# Substitutions at the interface of a nanobody and a HEPN domain protein

Target, a HEPN domain-containing protein from Thermodesulfobacteriota, or possibly one domain of it: MVYYIRAKSYYRYALDLFKDFSKIKGNPSELQKKAKEIFNLGLKAVWALSYVFPPEKPPEFEELWRKTVESLDPDDVGKLEKIKNVIFFEKPEEEKIIENIRLFLEIIKKVLQPIL

Starting nanobody (VHH): EVQLVESGGGLVQPGGSLRLSCAASGFTFSAFLSSWVRQAPGKGLEWIGEIFSSGRTNYNPSLKSLVTISRDNSKNTLYLQMNSLRAEDTATYYCTALALQFERDAYLTLYWGQGTTVTVSS

Predicted structure:
Amino acid sequence: MVYYIRAKSYYRYALDLFKDFSKIKGNPSELQKKAKEIFNLGLKAVWALSYVFPPEKPPEFEELWRKTVESLDPDDVGKLEKIKNVIFFEKPEEEKIIENIRLFLEIIKKVLQPIL
Amino acid sequence: EVQLVESGGGLVQPGGSLRLSCAASGFTFSAFLSSWVRQAPGKGLEWIGEIFSSGRTNYNPSLKSLVTISRDNSKNTLYLQMNSLRAEDTATYYCTALALQFERDAYLTLYWGQGTTVTVSS
């Protein structure tokens, strides 16, 4: 159950960062940077469910991604891939950043719902 | 090395109040999220609530009217105020902190204290 507390902590911090988006409107570069932080925290939340004891080395993005994708319905995998592309590889407008992170957090919430 | 040390536990009568402290050290900067969790004898872990670096708090709805979490950044200390204590509040209380050990670390780690025991009994 310790790892449920760990998973919840990552997710709740991601939610807290999302609440601060209104404070950085008008700065798309900083908003996108924060969106990347939220994305990584969400992946860590799901990854934390896989381990009673955390590994000694920090996980690489590929491990976080793999563990998260394994936990998703196929439809949500496709959505998550599109969100990743928007957040990391496009230069979207602020509204697109906000919408994609909202959708991301909804997907992560579905995975975590049994322990929330 | 990051360390969290809880204190302020002990024996208290039903209806009483108690303030627990959690002294944190070894961070290169403030924790991003700090929380209180408890474990009653023979039971699972129960989340009590949390405070973010922003000062924002969230509480377990079943405990919200009985507890208050606060922080003193100048002392790097987290507090849990508990009121109207009952026998069912007997537990070991742990603080946690989501923090970086070193400023350059890429990943936040959740740190735990060793706990302080509260016994509510007549």

The site on the target is largely helical, running from the nonpolar V2 and I5, past R6, S9, Y10, R12 and Y13, to the charged D16 and K19. Beside it lies a proline-rich loop spanning P54 to P59. The nanobody covers the nonpolar end with framework residues and the rest with its three binding loops, CDR1 to CDR3. Both chains are numbered sequentially, without an antibody numbering scheme.

All structures and binding changes described here are computational predictions, not observations. Each variant is made from the current lead, initially the starting nanobody, and ranked against it.

## CDR2 and CDR3 along the helix

F52D places aspartate in CDR2, where phenylalanine rests against the target's R12, Y13 and D16. Under this substitution, predicted binding is worse. The variant has no reliable pose, but a short acid presumably gives up the ring's packing and brings negative charge near the target's D16.

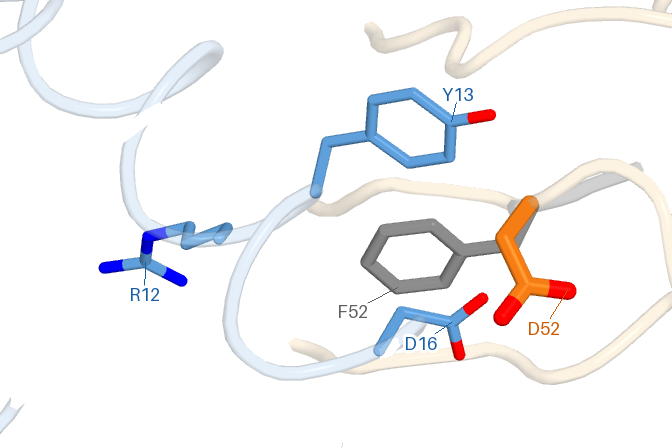
F52D laid onto the earlier design's pose, with the old side chain gray, the new one orange and target residues R12, Y13 and D16 blue. These views use one predicted model apiece and draw its polar contacts as dashes; only those that persist from model to model count as bonds in the text.

L110I exchanges the CDR3 leucine that touches the target's R6 for its isomer. If it is introduced, the computed verdict is impaired binding. Its contacts remain uncertain. Since size and hydrophobicity are conserved, shape is the likely cause: isoleucine branches closer to the backbone.

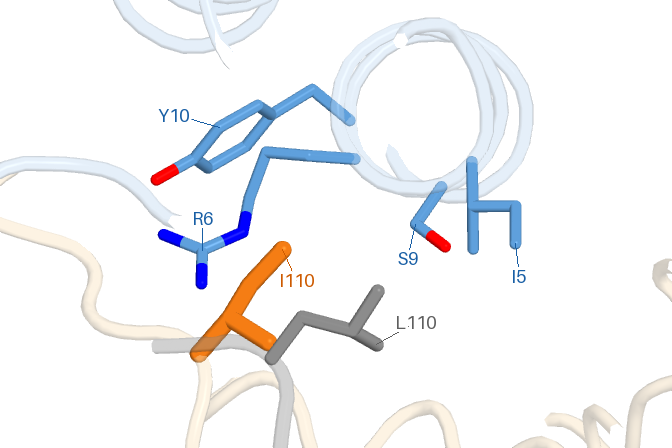
L110I with target residues I5, R6, S9 and Y10.

F52K puts lysine in place of the ring that lies across the target's R12, Y13 and D16. With the current lead as the baseline, it sharply lowers predicted affinity, and no dependable pose emerges. Lysine could in principle pair with the target's D16, but lost aromatic packing and repulsion from the neighbouring R12 may outweigh that.

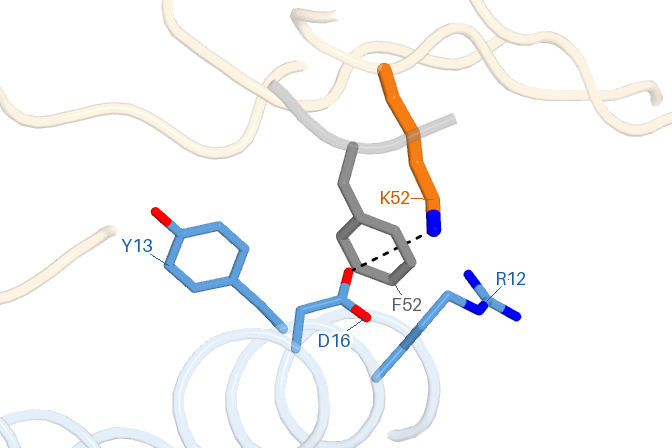
F52K with target residues R12, Y13 and D16.

L108V shortens a CDR3 residue whose side chain meets the target's Y13 and whose backbone hydrogen-bonds to the target's Y10. In the calculations, it appears to compromise binding. The new contacts are unresolved, though valine may fall short of the tyrosine ring or shift the backbone that makes the bond.

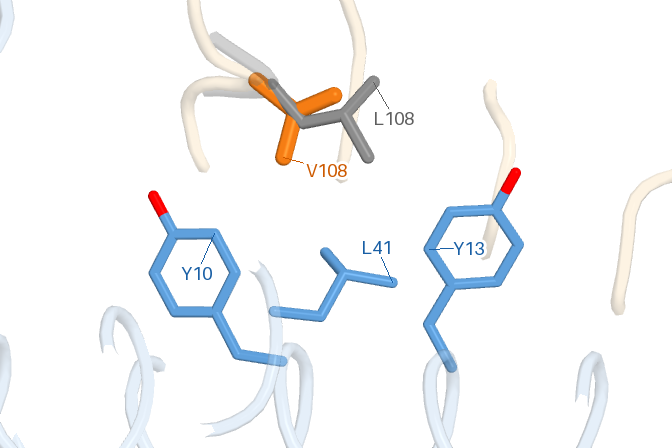
L108V with target residues Y10, Y13 and L41.

R56F replaces a CDR2 arginine that forms salt bridges with the target's D16 and D20 and a hydrogen bond to the D16 backbone. This arginine also touches the target's K19 and lies near its similarly charged K23. Modelled binding after R56F is worse than that of the current lead. With no trustworthy pose, the inference is that losing the salt bridges costs more than easing repulsion saves.

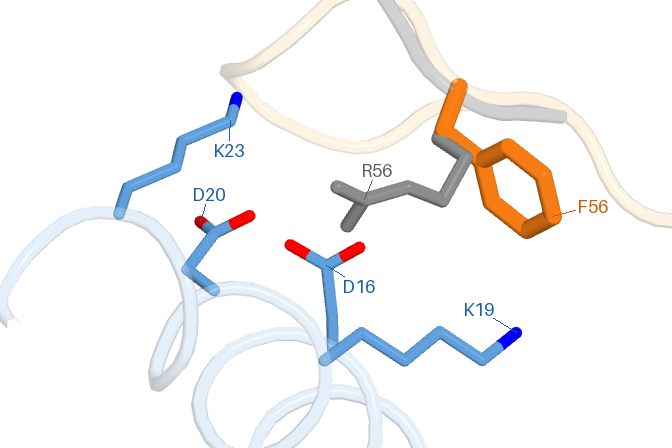
R56F laid onto the earlier design's pose, with target residues D16, K19, D20 and K23.

L110Y introduces an aromatic ring where leucine contacts the target's R6. The variant is expected to come out behind the current lead. It cannot be placed with confidence, but a rigid, bulkier tyrosine may fit poorly in a space that suits leucine.

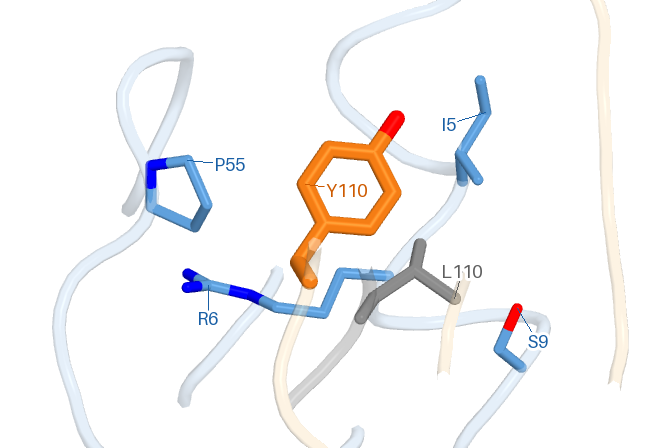
L110Y with target residues I5, R6, S9 and P55.

E50W changes the CDR2 glutamate that lies against the target's R12 and forms a salt bridge with it. Under E50W, binding is predicted to weaken, and the bound arrangement is uncertain. Tryptophan can stack on arginine, but here that probably fails to offset the added bulk and the missing charge.

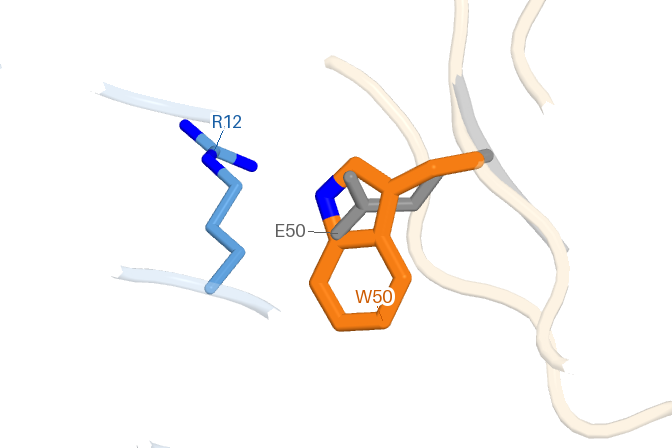
E50W laid onto the earlier design's pose, with target residue R12.

F52Q offers a neutral amide to the target's R12, Y13 and D16 in place of phenylalanine. Once it is introduced, the predicted verdict is impairment. No firm contacts can be assigned, but acidic, basic and neutral polar replacements all rank lower, which points to loss of the ring as their shared cost.

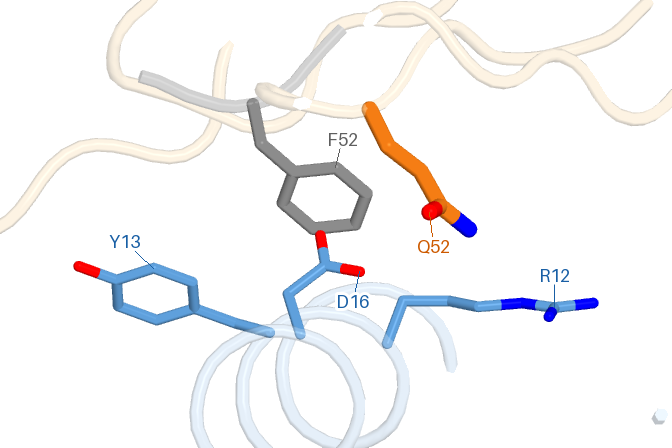
F52Q with target residues R12, Y13 and D16.

L108Q substitutes glutamine for the leucine that touches the target's Y13 and bonds through its backbone to the target's Y10. Relative to the current lead, it reduces computed affinity and leaves the pose in doubt. Together with valine, it suggests that this position needs both reach and a nonpolar tip.

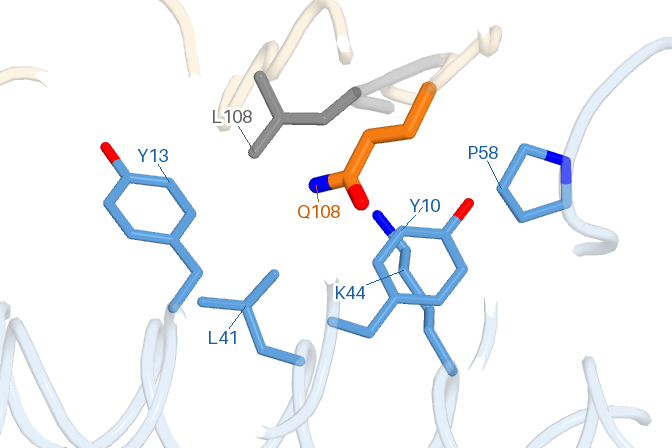
L108Q with target residues Y10, Y13, L41, K44 and P58.

## The middle and charged end of the helix

L33Q alters the CDR1 leucine that sits against the target's S9. According to the predictions, it appears to weaken binding. Its geometry is unsettled. Although serine is polar, its small size may leave a shallow hollow that leucine covers better than an amide needing hydrogen-bond partners.

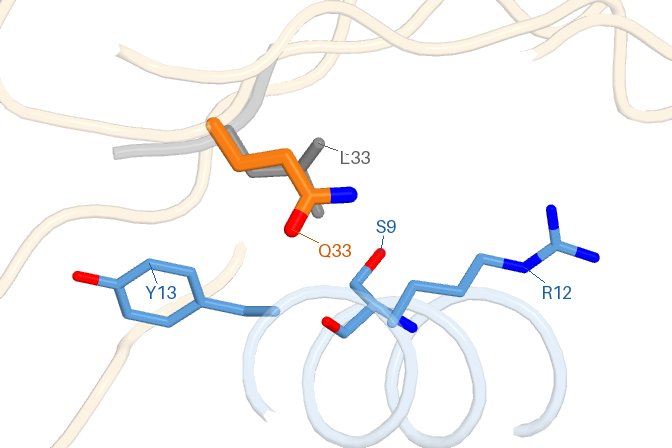
L33Q laid onto the earlier design's pose, with target residues S9, R12 and Y13.

R56S puts a small hydroxyl side chain where arginine pairs with the target's D16 and D20. Predicted binding afterwards is poorer than that of the current lead. There is no reliable structure to inspect, but serine has neither the charge nor, probably, the length to engage those acids.

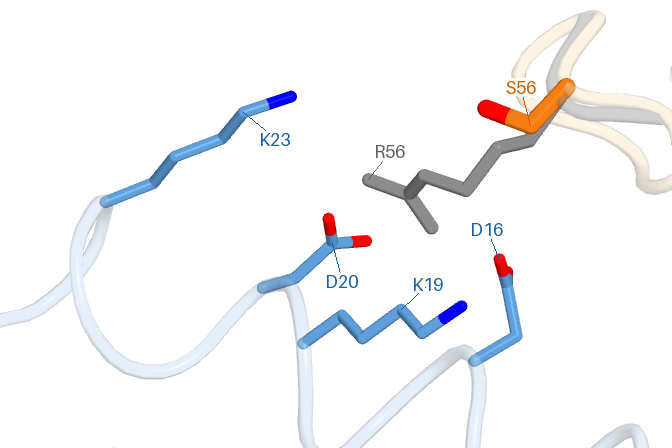
R56S laid onto the earlier design's pose, with target residues D16, K19, D20 and K23.

## CDR3 beside the proline-rich loop

A106D adds an acid to CDR3, where alanine only grazes the target's K44. By prediction, this variant should come out ahead, and it becomes the current lead. The aspartate itself merely brushes the target's P58. Its binder neighbour Y107, however, leaves the target's K44, gains a hydrogen bond to the backbone of target P55 and settles against target K57. Elsewhere, the binder's F52 loses contact with the target's Y13. The benefit may therefore be indirect, arising from a better seating of CDR3 on the target loop.

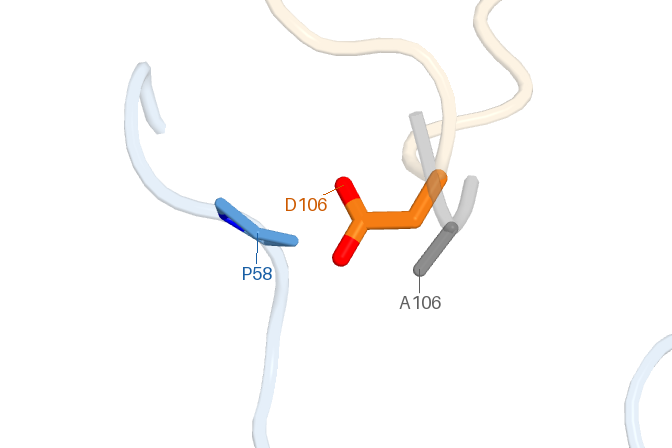
A106D with target residue P58.

## CDR2 and CDR3 on the helical face

R56W, made with A106D in place, exchanges the arginine that bridges the target's D16 and D20, touches its K19 and lies near its K23. Under this substitution, modelled binding is far worse, with no credible pose. Phenylalanine, serine and tryptophan differ widely in size but all lack a positive charge, which is probably what this position supplies.

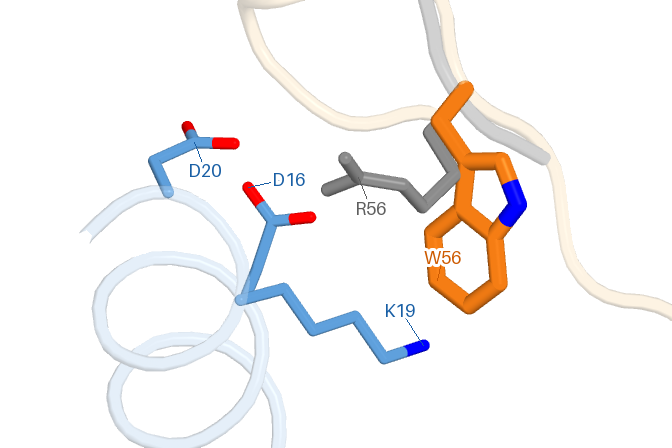
R56W laid onto the earlier design's pose, with target residues D16, K19 and D20.

L98Y enlarges a CDR3 leucine nestled against the target's Y10 and Y13. If it is introduced, the computed verdict is severe impairment. The resulting contacts are unknown, but the two target rings may leave too little room for another.

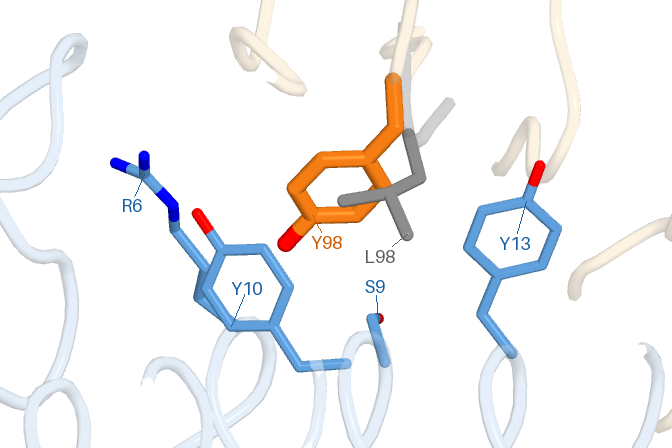
L98Y with target residues R6, S9, Y10 and Y13.

L110Q replaces a leucine that, in the current lead, touches both I5 and R6 of the target. Against that baseline, it greatly lowers predicted affinity. No pose is well supported, although an amide would plausibly be a poor partner for isoleucine and the hydrocarbon stem of arginine.

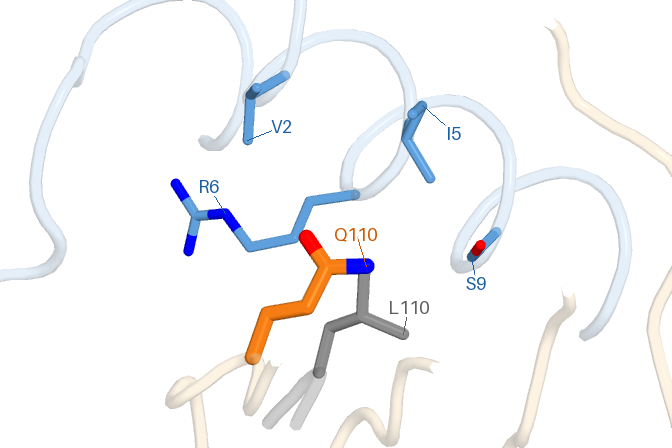
L110Q with target residues V2, I5, R6 and S9.

## CDR1 at and beyond the contact surface

F32K puts lysine in CDR1, where phenylalanine leans on the target's Y13. In the calculations, it appears to boost binding greatly, and it joins A106D in the current lead. Lysine keeps the contact with the target's Y13, and in this model the binder's R56 no longer holds its charge close to the target's K19. A lysine can lay its methylene chain along a ring while its charged tip stays in water, which may suit this position. The contacts alone do not explain so large a gain.

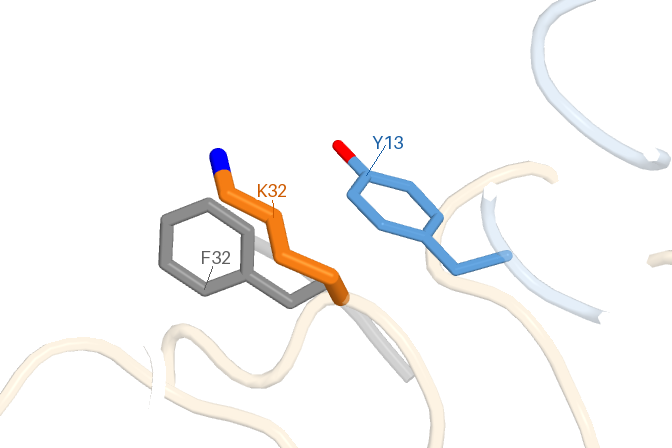
F32K with target residue Y13.

F29D changes a CDR1 phenylalanine that has no persistent contact with the target. Predicted binding after F29D is better than that of the current lead, so the substitution is carried forward with F32K+A106D. Aspartate makes no lasting contact either, although the binder's Y107 now also touches the target's E56. An effect on CDR1 conformation or overall charge is possible, but the contacts do not establish a cause.

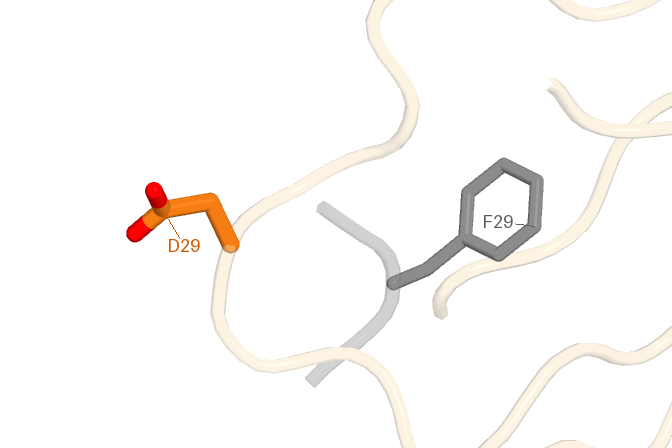
F29D, with the old binder laid onto the new pose and no target residue close enough to be drawn.

## The helix around target residues I5 and S9

L110S places serine where leucine spans the target's I5 and R6. The variant is expected to rank behind the current lead. Serine still touches the target's R6 but no longer reaches I5. Taken with isoleucine, tyrosine and glutamine, this suggests that both the shape and the nonpolar character of leucine matter here.

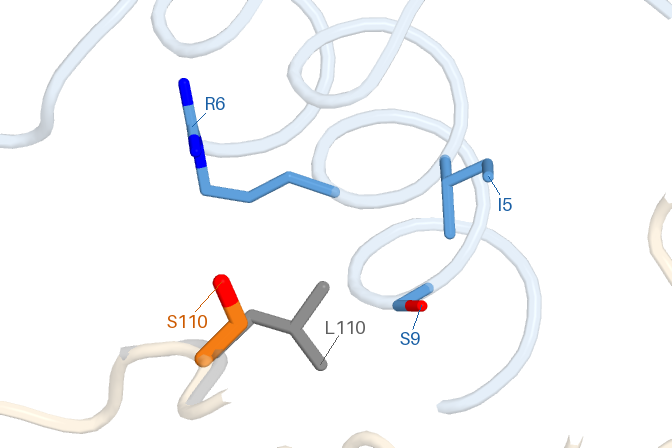
L110S with target residues I5, R6 and S9.

L33Y brings tyrosine to the CDR1 position where leucine covers the target's S9. Under L33Y, computed binding is worse. Tyrosine retains that contact and also reaches the target's R12, while the binder's W47 trades R12 for the target's K8. The contact between the binder's F52 and the target's Y13, which comes and goes among these models, is also lost. The larger ring probably gains its extra contact by disturbing its neighbours.

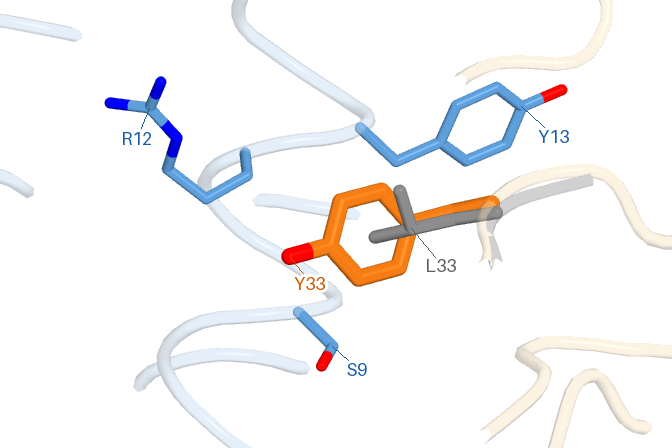
L33Y with target residues S9, R12 and Y13.

## The interface as a whole

The best design in the series is F29D+F32K+A106D. It is predicted to bind far better than the starting nanobody, and its interface is modelled with confidence.

Final sequence: EVQLVESGGGLVQPGGSLRLSCAASGFTDSAKLSSWVRQAPGKGLEWIGEIFSSGRTNYNPSLKSLVTISRDNSKNTLYLQMNSLRAEDTATYYCTALALQFERDDYLTLYWGQGTTVTVSS

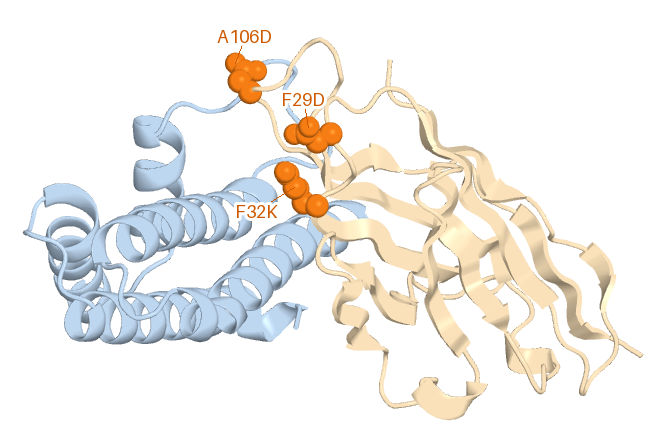
The whole final complex, with the target pale blue, the binder pale orange and the side chains that differ from the start shown as orange spheres.

Along the helix, the predictions favor closely fitted nonpolar side chains: binder L33 on target S9, binder L98 and L108 on target Y10 and Y13, and binder L110 on target I5 and R6. Leucine outranks every replacement tried at these positions, and L108 adds a backbone hydrogen bond to the target's Y10. Framework residues V37, L45 and W112 cover the target's M1, V2 and I5, while framework W47 meets its R12, though no variant tests these four.

In CDR2, the predictions favor an aromatic ring at position 52 across the target's R12, Y13 and D16, flanked by complementary charges. The binder's E50 lies against the target's R12, and its R56 forms a salt bridge with the target's D16. The starting salt bridges to target R12 and D20 are absent from the final model, so those pairings are less certain.

Elsewhere, the favored binder residues are charged: lysine at 32 against the target's Y13, and aspartate at 29 and 106, where direct contact is minimal or absent. In that setting, the binder's Y107 lies along target P55 to P58 and hydrogen-bonds to the P55 backbone, while the binder's R104 bonds to the backbone of target E56. The predictions thus favor placing new charge at these outlying positions while avoiding polar replacements for F52, uncharged replacements for E50 or R56, and polar, bulkier or differently branched replacements for the interface leucines.